Fitting a helical minibinder to a Staphylococcus aureus guanylyltransferase

A site that mixes exposed hydrophobic side chains with polar and charged ones poses a chemical problem: a binder has to cover the greasy parts without burying polar groups that then lack a partner. Here the site lay on the probable molybdenum cofactor guanylyltransferase of Staphylococcus aureus, and the binder had 88 residues, with two helices facing the target. All structures and outcomes came from computational prediction and scoring, with no experimental confirmation.

Target sequence: MKAIILAGGHSVRFGKPKAFAEVNGETFYSRVIKTLESTNMFNEIIISTNAQLATQFKYPNVVIDDENHNDKGPLAGIYTIMKQHPEEELFFVVSVDTPMITGKAVSTLYQFLVSHLIENHLDVAAFKEDGRFIPTIAFYSPNALGAITKALHSDNYSFKNVYHELSTDYLDVRDVDAPSYWYKNINYQHDLDALIQKL

Starting binder, the first template: SRVDRLMRRLMRLQKQQLKLFRKIMAVFRKMARTPRGSRRWARYLRRLQGLRRKMRKVFAKVQRTFRLLRQAEAEADAEDNRRRRRRR

Co-folded model of the target and the binder:
């Protein structure tokens, strides 16, 4: 299977793009790559970003959005990579905003998806927090590509616009045997400071 | 360590699941192109059921490995805490 790291945000909330923010001297994107590598589940790990950031990664496997879908958010990145890999049966999507993601989170969500395959078929298996789904920590089937494409040709690039057409199910973030901060979005310096206190 | 051995076991089992996942998806695609009630559709259904039984067996091994890993990690944490107390 392949992993997609969403790193296309231009937010400069840490004095630099969030993808290049650091925890204990390591960039968010590098931490995420190391975690995904440690699972030994992925034959390819791909950074999804924009043309402005693409050359700043010290990682060779970087993909920019399809030119027909510039500035359409994370769906454009998922679309671009899914189209480049039509033989692939499964994609894991994660954002650089969750730098503390664990291999157990990946494995636990994968087992949740597999349990559904025995009886059903899911297009998406995603985490949730307090009833709110997290589409940026999720497994996507290529069956989702049609709905993603339709959303990119509309004026609504939200994941909600995609998910309502798909077979989806959700695993609570608290069902992972991992530290309570593993799924936390790190968006502001105070989020990072709070995280460091717990490390 | 026991944690390292259990992690390697988990990785091997998940690779087996990925191979079964791909075979199941290939059978689903073939069944979608085959008339329901045909002899070929019935053959694909039997193949699917066999692959599902294999997946259930691997899934059970993974669940047991998760339980053992959780126990091994708890034991390692408890041992580390005892070492810290002895040094004080």
């Amino acid at each position: 299977m392949k992993a997609i790291i969403l790193a296309g945000g231009h937010s400069v909330r840490f004095g630099k793009p969030k993808a290049f923010a650091e925890v204990n001297g390591e960039t968010f994107y590098s931490r995420v790559i190391k975690t995904l590598e440690s699972t030994n589940m992925f034959n390819e790990i791909i950074i999804s970003t924009n043309a402005q950031l693409a050359t700043q990664f010290k990682y060779p496997n970087v993909v920019i959005d399809d030119e027909n879908h510039n500035d359409k958010g994370p769906l454009a990145g998922i679309y671009t990579i899914m189209k480049q890999h039509p033989e692939e049966e499964l994609f894991f999507v994660v954002s650089v905003d969750t730098p503390m993601i664990t291999g157990k989170a990946v494995s636990t969500l994968y087992q949740f998806l597999v349990s559904h395959l025995i009886e059903n078929h899911l297009d998406v298996a995603a985490f949730k927090e307090d009833g709110r789904f997290i589409p940026t920590i999720a497994f996507y089937s290529p069956n989702a590509l049609g709905a993603i494409t339709k959303a990119l040709h509309s004026d609504n690039y939200s994941f909600k616009n995609v998910y309502h057409e798909l077979s989806t199910d959700y695993l609570d973030v608290r069902d992972v045997d991992a530290p309570s901060y593993w799924y936390k979005n790190i968006n502001y310096q105070h989020d990072l400071d709070a995280l460091i206190q717990k490390l | 360590s026991r944690v390292d051995r259990l992690m390697r076991r988990l990785m091997r089992l998940q690779k087996q699941q990925l191979k079964l996942f791909r075979k199941i998806m290939a059978v689903f695609r073939k069944m979608a192109r085959t008339p329901r009630g045909s002899r070929r559709w019935a053959r694909y259904l039997r193949r699917l059921q066999g692959l599902r039984r294999k997946m259930r067996k691997v899934f059970a091994k993974v669940q047991r490995t998760f339980r053992l890993l959780r126990q091994a990690e708890a034991e390692a944490d408890a041992e580390d805490n005892r070492r810290r107390r002895r040094r004080r």

The first variant carried V62I on the binder's second helix, where valine rested against target Gln111. It was predicted to be harmful. Isoleucine still touched Gln111, but the first helix lost its hydrogen bond to target Ser107 and a contact with Leu117. The extra methyl group may have nudged the binder out of position.

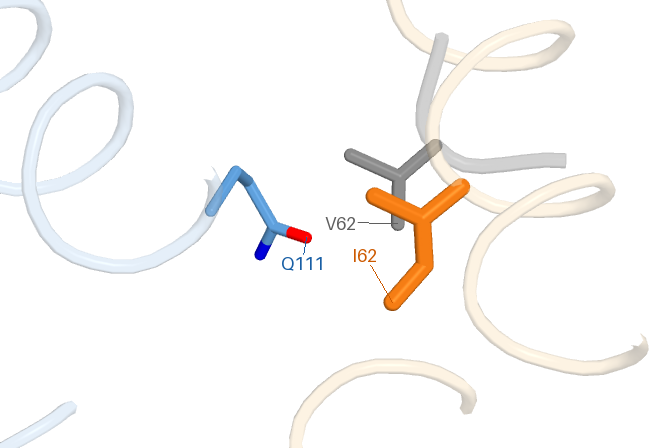
V62I beside target Gln111, with the old side chain gray, the new one orange and the target residue blue. Each close-up shows one of several predicted models, with close polar atoms joined by dashes; the discussion ignores those that don't recur across predictions.

F21Y changed a first-helix ring that lay against target Glu89, Leu90 and Leu117. The variant was superior by the score and became the template. Tyrosine kept those neighbors, and binder Gln14 gained contact with target Met41. Its hydroxyl plausibly suited this partly polar spot, although no new hydrogen bond appeared to explain the gain.

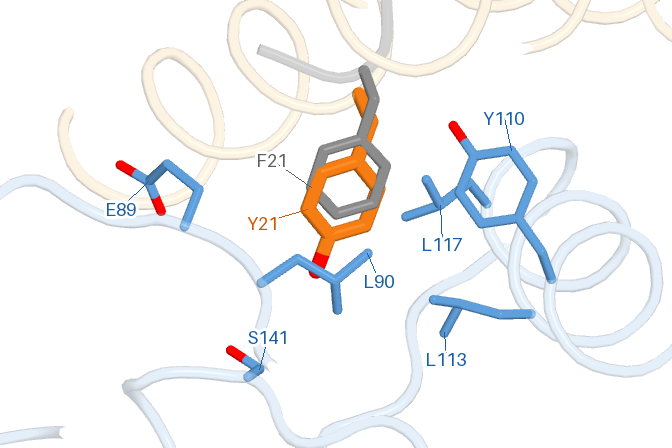
F21Y among target Glu89, Leu90, Tyr110, Leu113, Leu117 and Ser141.

R56Y, V62S and E73Q came together on the second helix. Arg56 had touched target Ile118, Val62 had touched target Gln111, and Glu73 had formed a salt bridge with target Lys104. This combination scored as inferior. Tyr56 stayed on Ile118, but Ser62 only grazed Gln111 and Gln73 had no stable partner, so lost packing or lost charge pairing could have been responsible.

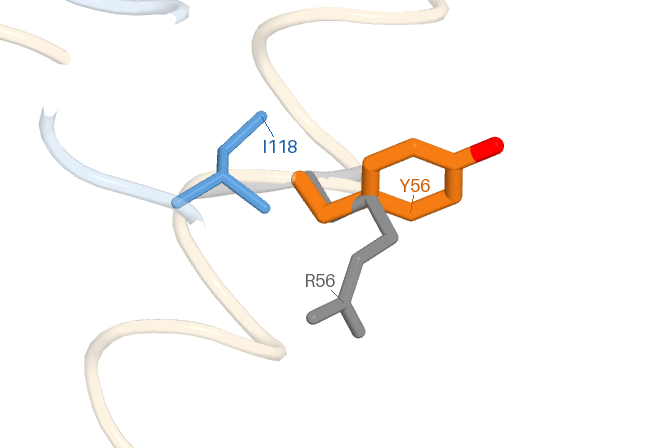
R56Y next to target Ile118.

Q14E, Q17E and F28E added acids to the first helix. The glutamines had hydrogen-bonded to target Ser107 and Gln111, respectively, and Phe28 had leaned on target His121. The set was predicted to be harmless but no better, and the template stayed. Glu14 and Glu17 preserved those bonds, as carboxylates can by acting as acceptors, while Glu28 formed one with His121.

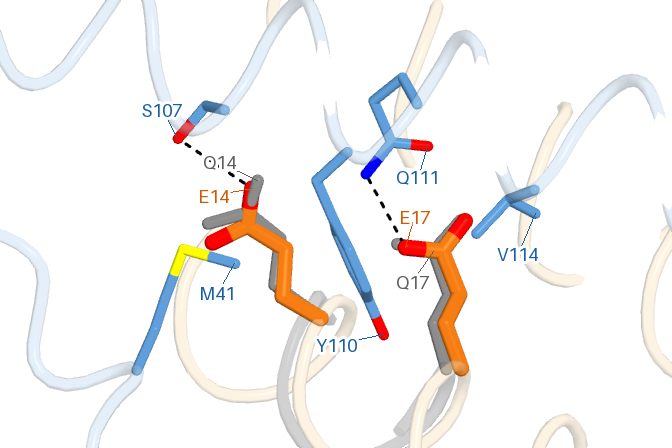
Q14E and Q17E with target Met41, Ser107, Tyr110, Gln111 and Val114.

Another variant combined M25A, R56W, Q63N and E73Q. Binder Met25 and Gln63 had only brushed the target, whereas Arg56 met target Ile118 and Glu73 paired with target Lys104. It was predicted to be severely damaging. Trp56 retained Ile118, but the salt bridge vanished and binder Arg70 now sat near the similarly charged Lys104. That repulsion may have contributed, though no mutation was isolated.

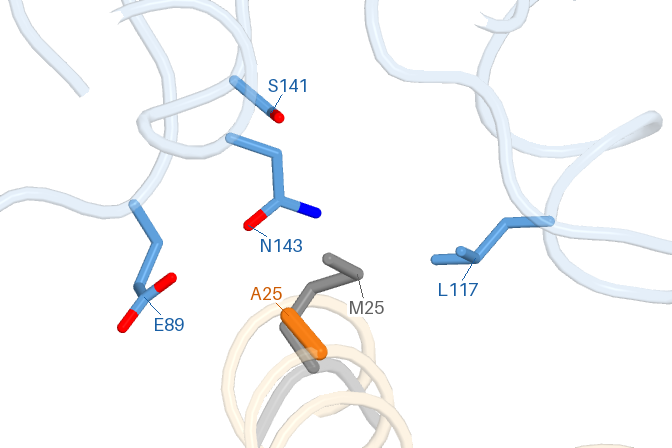
M25A near target Glu89, Leu117, Ser141 and Asn143.

Q14H, Y21L and R56V replaced the binder's partner for target Ser107, its ring against target Glu89, Leu90 and Leu117, and a contact with target Ile118. The result was far inferior by the score. His14 bonded to target Gln111 instead of Ser107, Leu21 reached only Leu117, and Val56 kept Ile118. The rerouted bond and reduced coverage were both plausible causes.

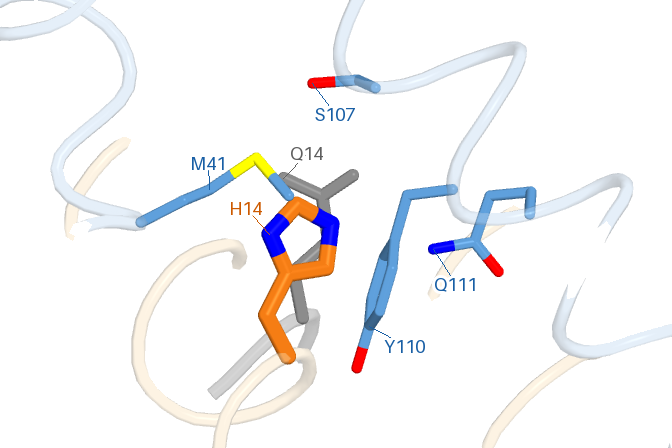
Q14H with target Met41, Ser107, Tyr110 and Gln111.

R70K altered a second-helix arginine that formed a salt bridge with target Asp177. It was predicted to be tolerated, without a gain, and was not kept. Lysine touched Asp177 without the bridge, suggesting that this ion pair mattered little.

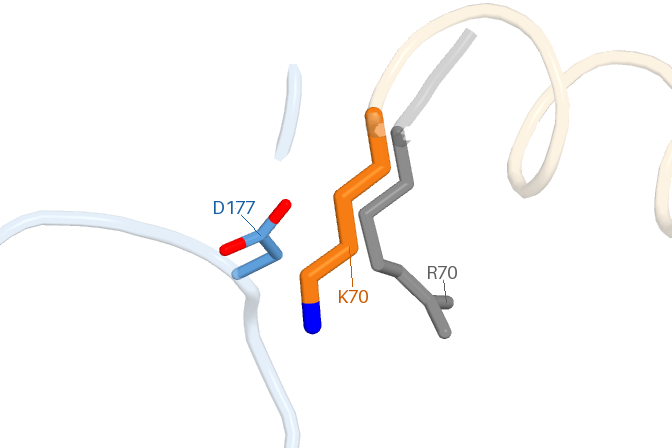
R70K beside target Asp177.

M11L, R52Q, M55F and R70Y were tried together. On the target, Thr39 and Asn40 had met binder Met11, the backbone from Leu117 to Asn120 had bonded to binder Arg52, Val114 had met binder Met55, and Asp177 had paired with binder Arg70. The variant was predicted to be very harmful. Leu11 kept Asn40, Phe55 covered more hydrophobic surface and Tyr70 moved to target Lys104, but Gln52 bonded only to Leu117. Arginine suits the exposed carbonyls at a helix end, so its loss may have outweighed the added packing.

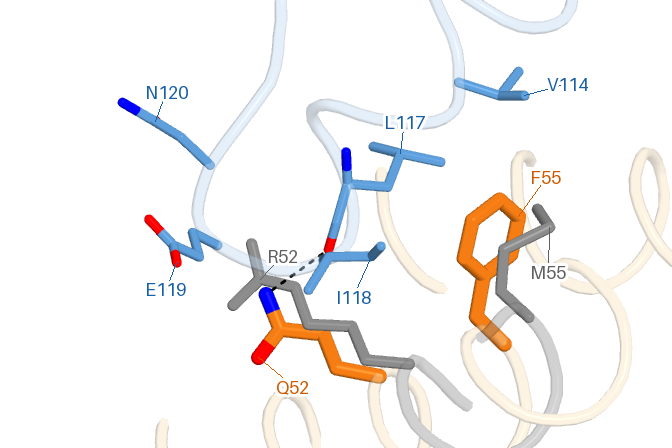
R52Q and M55F with target Val114, Leu117, Ile118, Glu119 and Asn120.

Q14H, L18I, Y21Q and E73Q changed residues whose target partners included Ser107, Met1, Leu90 and Lys104, respectively. The score placed this variant far below the template. The binder sat differently altogether, with Ile18 disengaged, Gln21 at target Ser38 and Asn40, and Gln73 by target His121. Losing the ring and the salt bridge together may have removed what oriented it.

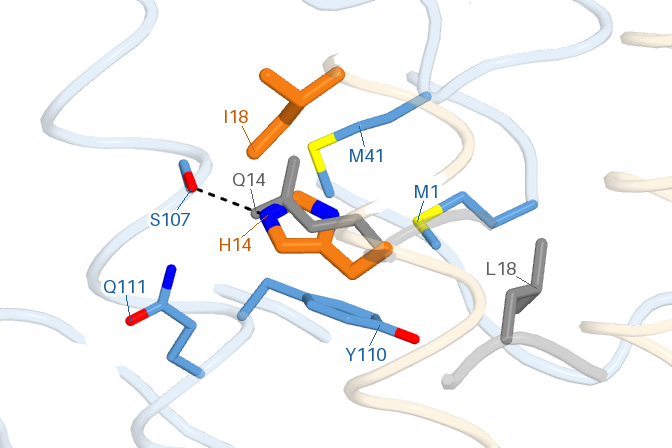
Q14H and L18I with target Met1, Met41, Ser107, Tyr110 and Gln111.

V62R returned to the binder valine facing target Gln111 and was predicted to be strongly damaging. Arginine maintained that contact, but binder Met11 lost target Thr39, and binder Gln14 lost target Met41 and Ser107. As with isoleucine, a larger residue disturbed the other helix, which suggested limited room.

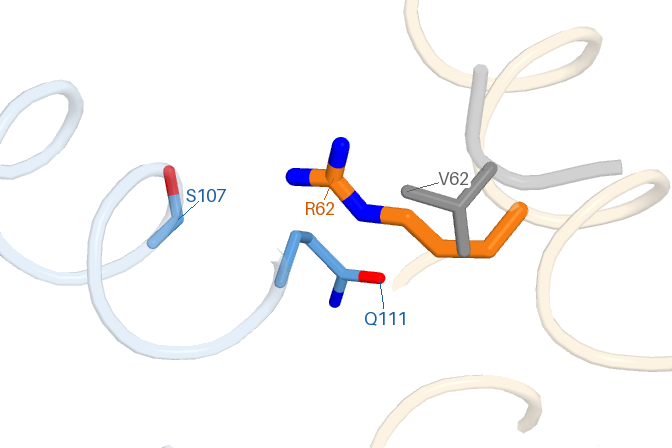
V62R near target Ser107 and Gln111.

F59R replaced a second-helix ring lying across target Gln111, Ser115 and Ile118. It proved greatly inferior by the score. Arginine held only Ser115, and first-helix contacts with target Thr39, Asn40 and Met41 were lost too. A flexible, charged chain probably could not replace the ring's broad packing face.

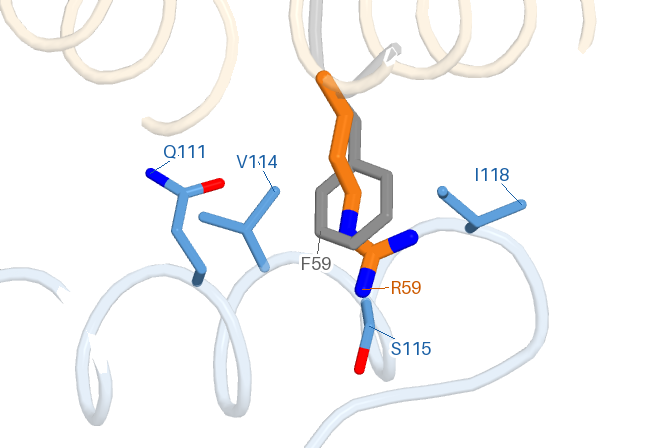
F59R with target Gln111, Val114, Ser115 and Ile118.

M11T, Y21I, R56F and F66W involved both helices. In that order, the old residues had touched target Thr39 and Asn40, the Leu90 patch, Ile118, and Ser107 and Gln111. The combination was predicted to be tolerated, leaving the template unchanged. Thr11 made little contact and Phe56 kept Ile118, while Ile21 lay on target Tyr110 and Leu117 and Trp66 added target Thr108. New packing may have offset the losses.

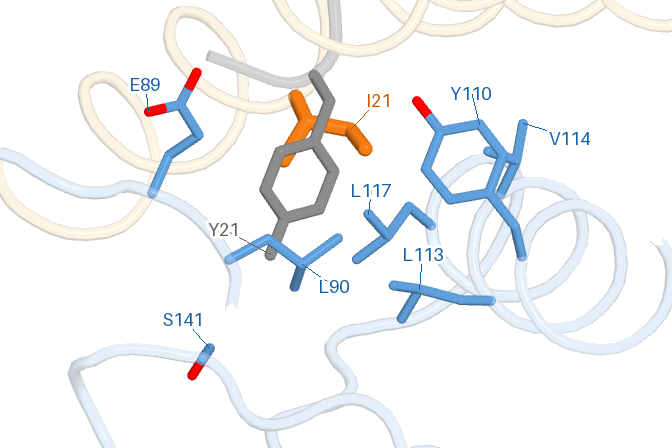
Y21I amid target Glu89, Leu90, Tyr110, Leu113, Val114 and Leu117.

Q14E, F59Y and F66M changed the glutamine bonded to target Ser107 and two rings flanking target Gln111. Predicted to be advantageous, this variant became the template. Glu14 kept the Ser107 bond, Tyr59 kept the old ring's contacts, and Met66 only skimmed target Thr108 and Gln111. The contacts did not explain the improvement or single out a mutation.

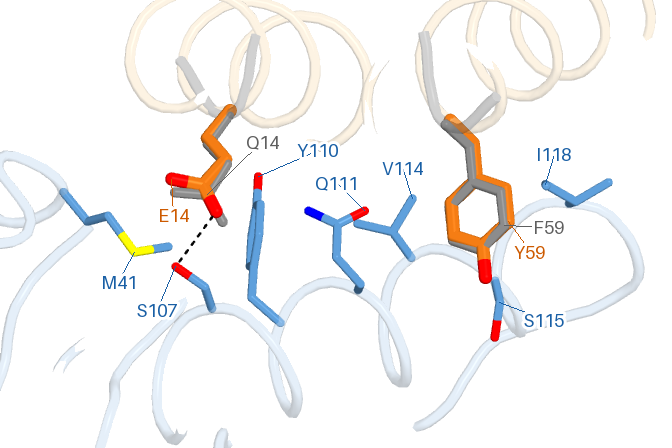
Q14E and F59Y with target Ser107, Tyr110, Gln111, Ser115 and Ile118.

L18Q, F28M, V62A and R84G followed. The first three positions had touched target Met1, His121 and Gln111, respectively, while Arg84, in a binder loop, had no lasting contact. The variant was slightly superior by the score and was adopted. Gln18 and Met28 preserved their contacts, Ala62 eased away from Gln111, and Gly84 remained free. Binder Tyr21 gained target Leu113 and binder Tyr59 gained target Val114, so the rings may have settled closer.

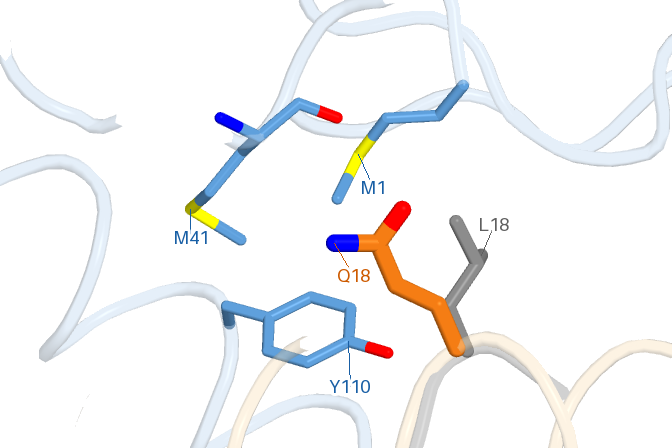
L18Q beside target Met1, Met41 and Tyr110.

That variant was the best overall, far superior to the start by the score and with a confidently predicted interface. It carried Q14E, L18Q, F21Y, F28M, F59Y, V62A, F66M and R84G.

Final binder: SRVDRLMRRLMRLEKQQQKLYRKIMAVMRKMARTPRGSRRWARYLRRLQGLRRKMRKVYAKAQRTMRLLRQAEAEADAEDNRRGRRRR

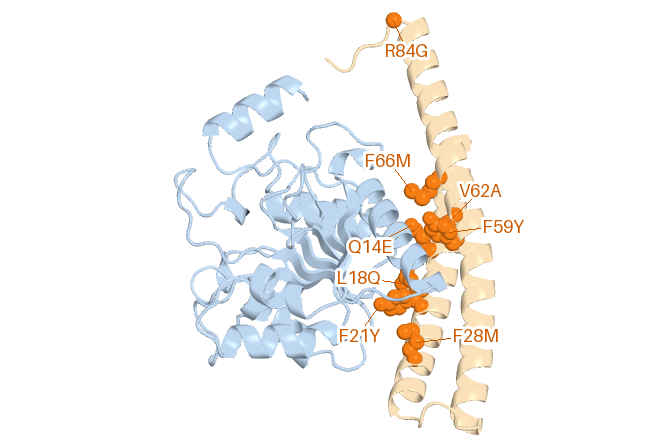
The final complex, with the target pale blue, the binder pale orange and side chains that differ from the start as orange spheres.

Overall, the predictions favored aromatic rings at binder positions 21 and 59, covering the target helix around Leu113, Val114, Leu117 and Ile118. Tyrosine at 21 was the only gain isolated by a single mutation, though isoleucine passed in one combination. Phenylalanine or tyrosine served at 59, whereas arginine did not. Position 62 appeared to need a side chain no larger than valine.

Around that core, they favored glutamine or glutamate at binder positions 14 and 17 for target Ser107 and Gln111, Arg52 for the target backbone at the helix end, and Glu73 for target Lys104. Histidine at 14 and glutamine at 21, 52 or 73 looked worth avoiding, although that evidence came entirely from combined mutations.